Changing a nanobody against polyhydroxyalkanoic acid synthase

The target is a polyhydroxyalkanoic acid synthase from Alphaproteobacteria, possibly a single domain of it.

Target sequence: MAETIKVDIPHKLGRPGARQRIDEGFAKLRQDMLGGMVKFEDTWTGDHLDFRARVMGQTVTGRLDILEEHVHVEVDLPMFLASIAEKLKGRLRKEGQVLLEKK

Starting nanobody: QVQLVESGGGLVQAEGSLRLSCLVSGDFVGALSMGWYRQAPGKQREFVARINRDGSTFYADSVRGRFTISKDNSKKTLYLQMGSLQPEDTAVYYCRLIGDGPYWGQGTQVTVSS

Here is the predicted structure of the unmutated complex.
Amino acid sequence: MAETIKVDIPHKLGRPGARQRIDEGFAKLRQDMLGGMVKFEDTWTGDHLDFRARVMGQTVTGRLDILEEHVHVEVDLPMFLASIAEKLKGRLRKEGQVLLEKK
Amino acid sequence: QVQLVESGGGLVQAEGSLRLSCLVSGDFVGALSMGWYRQAPGKQREFVARINRDGSTFYADSVRGRFTISKDNSKKTLYLQMGSLQPEDTAVYYCRLIGDGPYWGQGTQVTVSS
Repeated sequence: MAETIKVDIPHKLGRPGARQRIDEGFAKLRQDMLGGMVKFEDTWTGDHLDFRARVMGQTVTGRLDILEEHVHVEVDLPMFLASIAEKLKGRLRKEGQVLLEKK
Repeated sequence: QVQLVESGGGLVQAEGSLRLSCLVSGDFVGALSMGWYRQAPGKQREFVARINRDGSTFYADSVRGRFTISKDNSKKTLYLQMGSLQPEDTAVYYCRLIGDGPYWGQGTQVTVSS
């Protein structure tokens, strides 16, 4: 069974500001992926984002919620990534903090 | 193929309670999480609550402490217990399976009068 990692990332951008930063981050992520070998889809419902990527024949799903003072992220890991779940969680937290840092 | 049917909506006085149900037919095993969303007239559909496959829950700030999401896998039913209802909770409520594909129900109307 897949494991779900969960991360809360604080921010002081307000909801619209956090929304903009997250949109920029996902746009960059899509641009950095190899020529369509990874299909990435995302759908907003208000301040809730559902995302899905197909990586190495596996589907990785996740969701993100923008709250006033933090962003909550959940990523469903396929079984072959479960052994490095804590490392991935730490990396997600660090990259999220950089993305949501007030300038 | 999955179908979702919401029920339990209706008219209720402010501070009242309602319990919504969402019956899932078809293959339930593939869903990673299930949730409730709502849409008030003239507004965008918004997230309300979800329950993940591992049983963990997450709520929108506007309903935290007042709403409780749960599921009964044996009955293939998702529930939303709504308490301390306020007029701003008036909306069409939709259930959803979150996973490989967007599966929505048809919605059930909740109207909270002052």

The starting design is a 114-residue VHH with no reliably modeled position on the target. Every structure and binding effect here is computed, so read each as a prediction and not a measurement. Residues are numbered sequentially along each chain, without an antibody numbering scheme. Each variant makes one change to the best design so far, called the incumbent.

1. The first change, p.Asp54Ile in CDR2, scores below the starting design. It trades a carboxylate for a branched hydrophobic group. Neither version settles on the target, so no contact explains the drop.

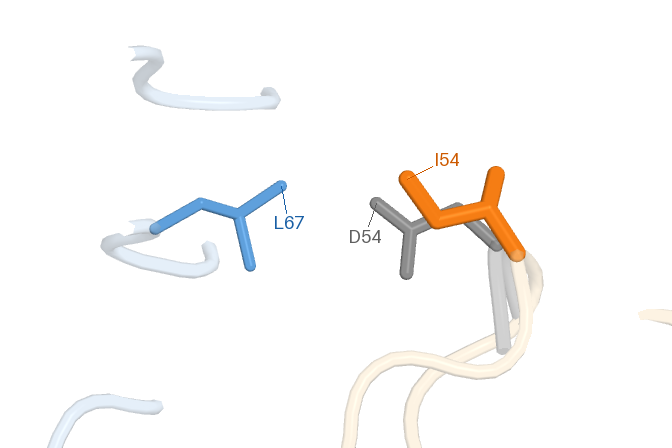
The p.Asp54Ile site near target Leu67, with the old binder laid onto the new pose, the old side chain in gray, the new one in orange and target residues in blue. The close-ups each come from a single predicted structure, whose polar contacts are dashed; the text goes by what most predictions agree on, which may be fewer bonds.

2. Also in CDR2, p.Ser56Ala is disfavored by the calculation. Alanine lacks serine's hydrogen-bonding hydroxyl, but with the pose still uncertain, no lost partner can be named.

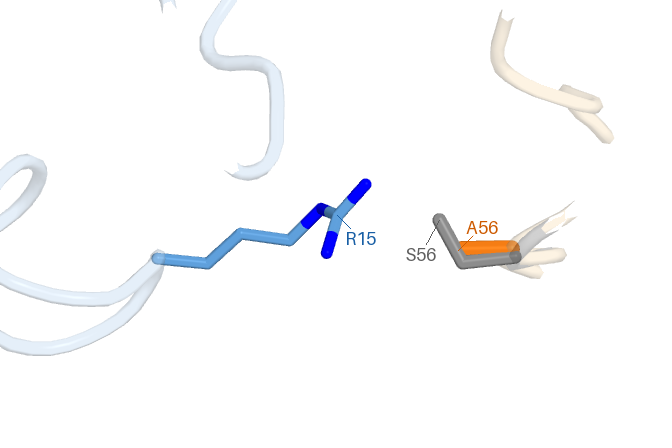
The p.Ser56Ala site and target Arg15, with the old binder laid onto the new pose.

3. With p.Phe58Arg, predicted affinity falls. A flat aromatic ring in CDR2 gives way to a flexible cation, and the binder still finds no definite placement.

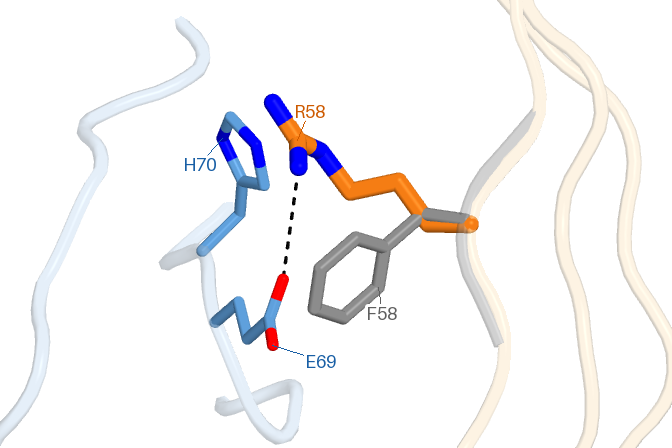
The p.Phe58Arg site with target Glu69 and His70, the old binder overlaid on the new pose.

4. The p.Asp54Ser variant is a poorer predicted binder, again without a dependable pose. Since a small polar replacement and a hydrophobic one both do worse, the negative charge itself may be useful here.

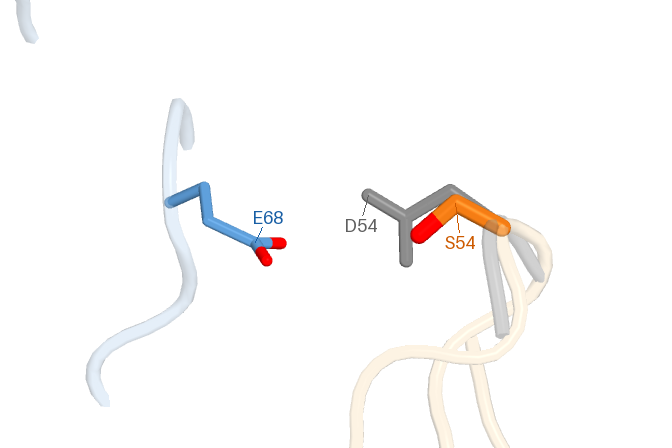
The p.Asp54Ser site and target Glu68, with the old binder laid onto the new pose.

5. In CDR2, p.Arg53Gly is predicted to be tolerated, scoring about level with the incumbent. Docking remains unresolved, but losing the whole side chain at no apparent cost suggests that this arginine contributes little. The starting design stays.

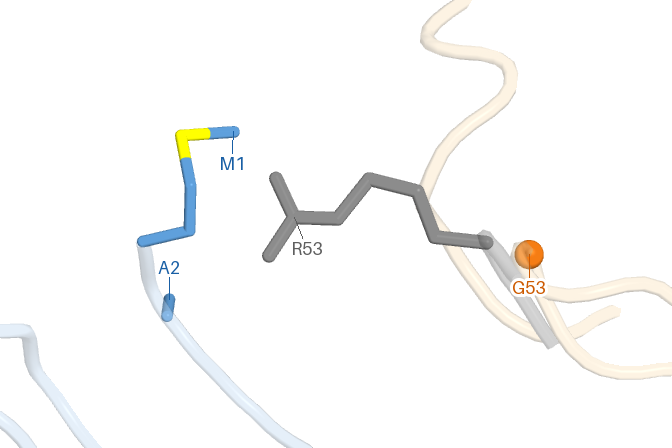
The p.Arg53Gly site beside target Met1 and Ala2.

6. The calculation is similarly indifferent to p.Arg53Phe. An aromatic ring does about as well as arginine or glycine and brings no clear pose, so it is not kept.

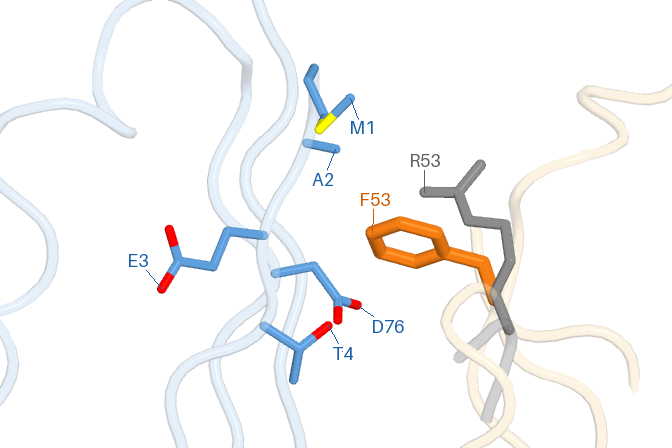
The p.Arg53Phe site with target Met1 through Thr4 and Asp76.

7. The CDR2 change p.Arg50Thr is predicted to be damaging. Threonine has neither the reach nor the charge of arginine, though the models are too uncertain to show which matters.

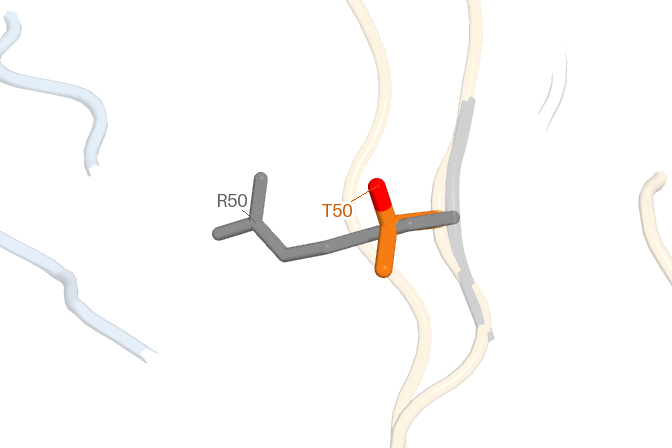
The p.Arg50Thr site, with the old binder laid onto the new pose and no target residue close enough to draw.

8. Turning to CDR1, p.Ser33Asp scores below the incumbent. It adds some bulk and a negative charge. With neither complex well defined, the cause stays open.

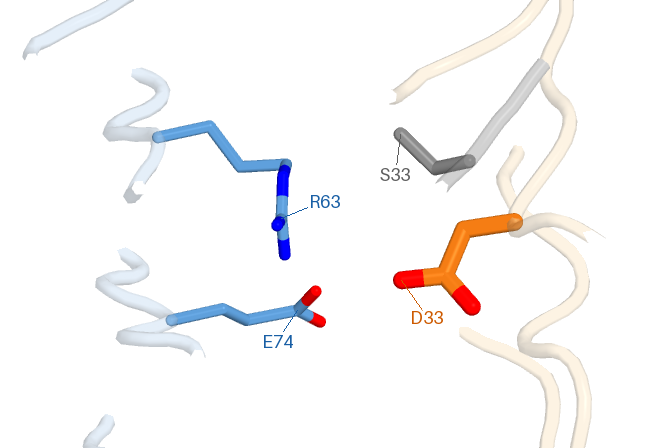
The p.Ser33Asp site with target Arg63 and Glu74.

9. Predicted affinity falls with p.Phe58Leu. The pose is still undecided, but leucine preserves hydrophobic character, so the loss hints that the ring's size or shape matters.

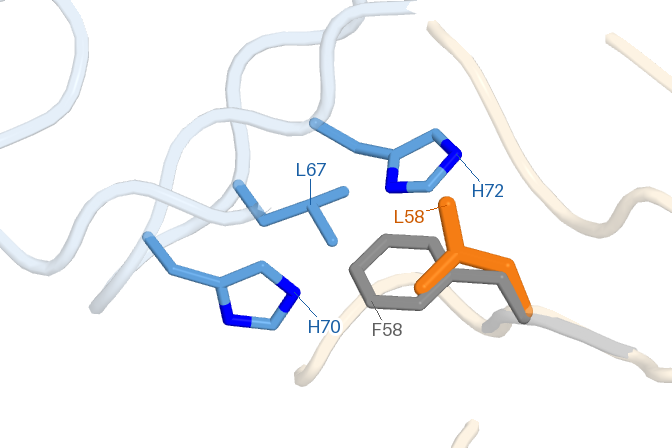
The p.Phe58Leu site with target Leu67, His70 and His72, the old binder overlaid on the new pose.

10. The p.Arg50Tyr variant is disfavored, and it too lacks a trustworthy placement. A large neutral residue fails to replace arginine, just as a small one did, which points toward a role for the charge.

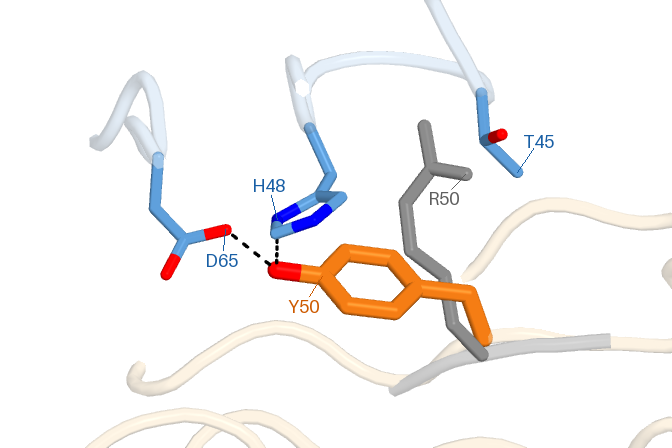
The p.Arg50Tyr site with target Thr45, His48 and Asp65, the old binder overlaid on the new pose.

11. In CDR1, p.Leu32Thr is predicted to be advantageous. The binder now takes a defined pose, in which its Thr32 lightly brushes target Thr61, Arg63 and Asp76. A small hydroxyl-bearing side chain plausibly suits this polar patch of strand surface better than leucine, although such faint contacts do not fully explain the gain. This variant becomes the incumbent.

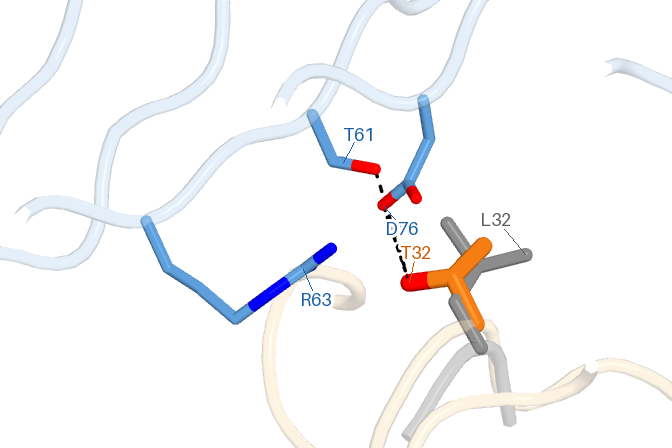
The p.Leu32Thr site with target Thr61, Arg63 and Asp76.

12. On the Thr32 background, p.Arg53Trp leaves predicted affinity essentially unchanged. The binder's arginine has no consistent partner, whereas tryptophan lies against target Met1, Ala2 and Glu3 and hydrogen-bonds to Thr4. Added contact does not always bring a better outcome, and the incumbent keeps Arg53.

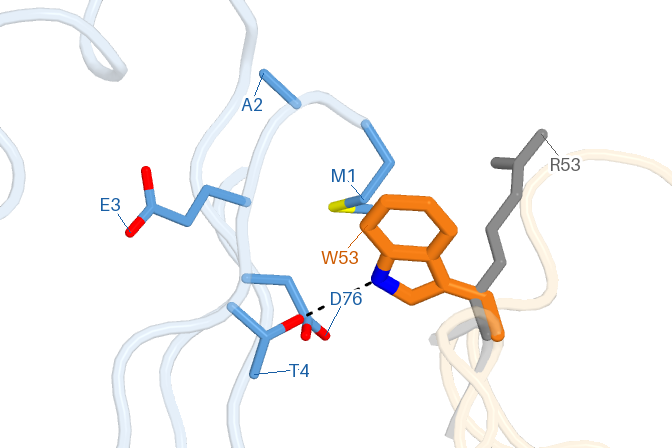
The p.Arg53Trp site with target Met1 through Thr4 and Asp76.

13. The p.Phe58Gln variant scores far below the incumbent. The binder's Phe58 rests against target Asp65, Leu67 and His72, and with glutamine the defined pose disappears. Arginine and leucine also fared worse here, so a broad, rigid ring is probably what this surface needs.

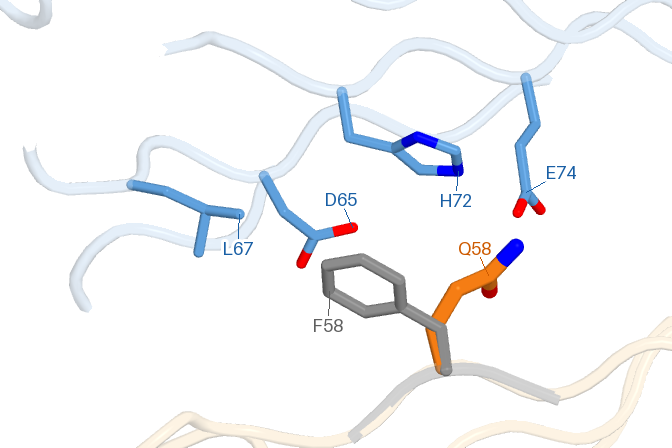
The p.Phe58Gln site with target Asp65, Leu67, His72 and Glu74, the variant laid onto the earlier pose.

14. With p.Pro102Ser in CDR3, predicted affinity rises sharply. Proline makes no lasting contact, and serine only grazes target Arg52. The other gains lie nearby in the loop: binder Ile98 now meets target Thr61, and binder Asp100 hydrogen-bonds to target Thr59. Proline restricts backbone geometry, so replacing it may let CDR3 settle against the target's strands. The new incumbent carries Thr32 and Ser102.

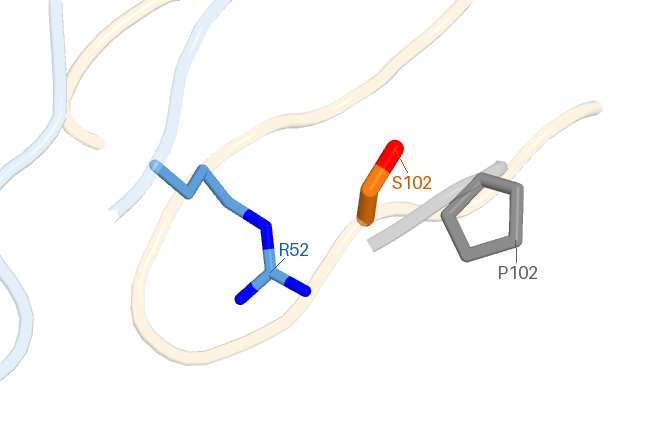
The p.Pro102Ser site beside target Arg52.

15. The CDR3 variant p.Ile98Thr is a poorer predicted binder. Isoleucine nestles against target Asp50, Arg52 and Thr61, while the smaller threonine keeps only a glancing contact with Asp50. Binder Ser33 gains contact with target Arg63, but binder Thr32 leaves target Asp76, binder Tyr37 loses its hydrogen bond to target Asp50, and binder Asp61 loses its salt bridge to target Arg15. Even polar residues offer carbon surfaces to pack against, and isoleucine's bulk there appears to steady the wider interface.

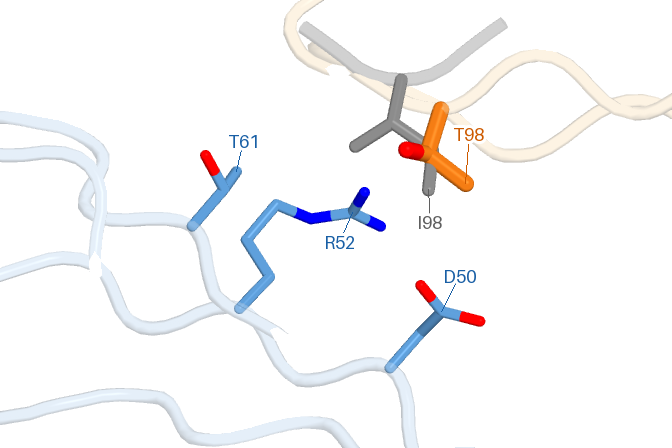
The p.Ile98Thr site with target Asp50, Arg52 and Thr61.

16. The calculation strongly disfavors p.Ser33Pro. Both residues merely skim target Arg63, so the direct contact explains little. Elsewhere, binder Asp61 picks up target Leu67, but binder Thr32 loses its hydrogen bond to target Thr61 and its contact with Asp76. The bond from binder Tyr37 to target Asp50 also goes. Proline's constrained backbone may distort CDR1 and displace its neighbor.

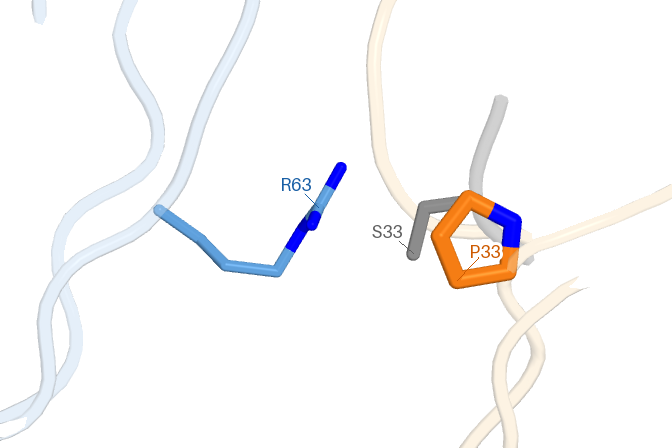
The p.Ser33Pro site beside target Arg63.

17. Applied with Thr32 and Ser102 both present, p.Arg53Trp is favored by the calculation. The binder's arginine only just reaches target Ala2, while tryptophan covers Met1, Ala2 and Glu3 and hydrogen-bonds to Thr4. These are the contacts it made in variant 12, so they alone cannot explain the different outcome. Perhaps the large ring pays off only once CDR3 is better seated. Trp53 joins the incumbent.

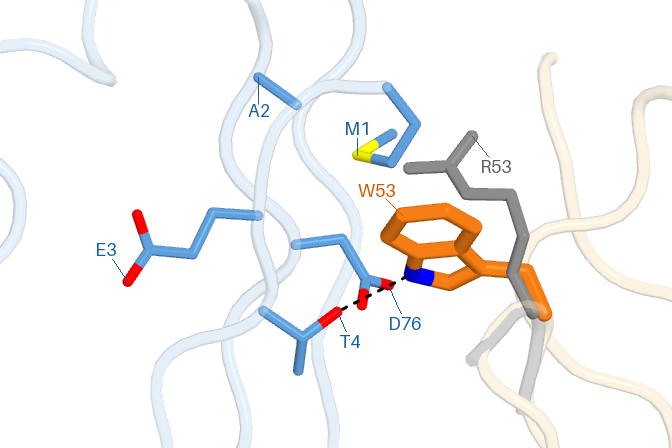
The p.Arg53Trp site in the Ser102 background, with target Met1 through Thr4 and Asp76.

18. The p.Ser33Arg change is predicted to be severely damaging. Where serine hardly meets target Arg63, arginine presses against it, bringing positive charges together while forming a salt bridge with target Asp76. Binder Asn52 gains a hydrogen bond to target Arg63, and binder Asp61 contacts target Leu67. However, binder Thr32 loses its bond to target Thr61, and binder Tyr37 and Arg96 lose, respectively, a hydrogen bond and packing with target Asp50. Repulsion may contribute, but aspartate and proline also did worse, suggesting a broader need for a small, neutral residue with an unconstrained backbone.

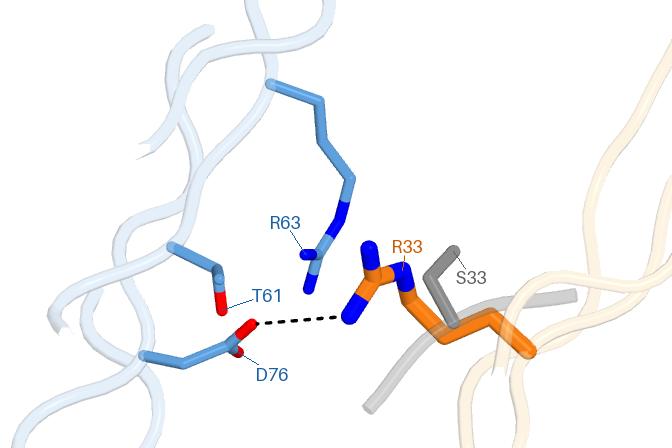
The p.Ser33Arg site with target Thr61, Arg63 and Asp76.

19. Predicted affinity falls steeply with p.Arg50Leu. The binder's Arg50 forms salt bridges with target Asp65 and Glu74 and lies along target Arg63, and leucine leaves the complex without a reliable pose. The acidic partners seem to outweigh the neighboring positive charge, which also fits the losses with threonine and tyrosine.

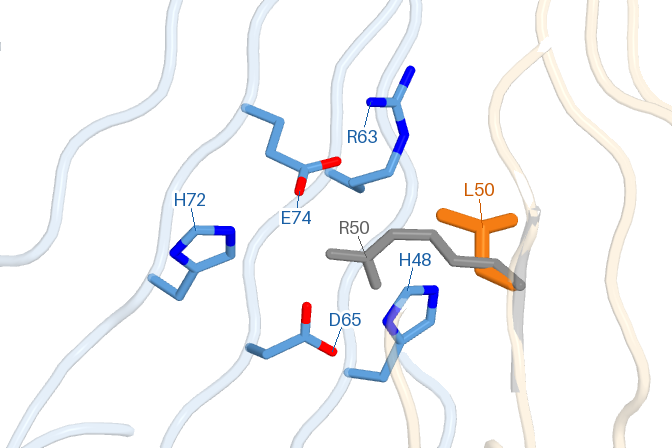
The p.Arg50Leu site with target His48, Arg63, Asp65, His72 and Glu74, the variant laid onto the earlier pose.

The best design overall is variant 17, combining p.Leu32Thr, p.Pro102Ser and p.Arg53Trp. It is a far better predicted binder than the starting design, with a confidently modeled interface.

Final nanobody: QVQLVESGGGLVQAEGSLRLSCLVSGDFVGATSMGWYRQAPGKQREFVARINWDGSTFYADSVRGRFTISKDNSKKTLYLQMGSLQPEDTAVYYCRLIGDGSYWGQGTQVTVSS

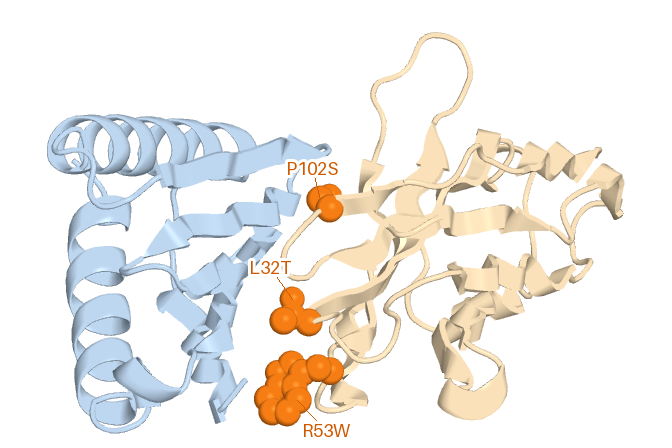
The final complex, with the target in pale blue, the binder in pale orange and the side chains that differ from the start as orange spheres.

The predictions favor a binder that spreads across this target's polar strands, matching charges and covering exposed side chains. In CDR2, they call for Arg50 to pair with target Asp65 and Glu74, and for aromatic Phe58 against target Asp65 and His72. Binder Asp54 and Ser56 meet target Lys6 through a salt bridge and a hydrogen bond, which may explain the early losses at those positions. Trp53 covers the target's N-terminus, though its advantage appears only with Ser102 present.

In CDR1, the models prefer Thr32, which hydrogen-bonds to target Thr61 and touches Asp76, beside a small Ser33. In CDR3, they prefer hydrophobic Ile98 over target Asp50, Arg52 and Thr61, and serine over proline at 102.

Other modeled contacts were never tested by substitution. Binder Arg96 pairs with target Asp50, binder Asn52 bonds to target Glu74, and binder Asp100 makes a backbone hydrogen bond with target Arg52. From the framework, Tyr37, Arg45 and Phe47 together cover target Thr45 and His48, Tyr37 bonds to target His48 and Asp50, and Asp61 pairs with target Arg15.

The calculations argue against removing the binder's charge at 50 or 54, its hydroxyl at 56 or its ring at 58, against swapping Ile98 for a smaller polar residue, and against placing proline or a charged side chain at 33.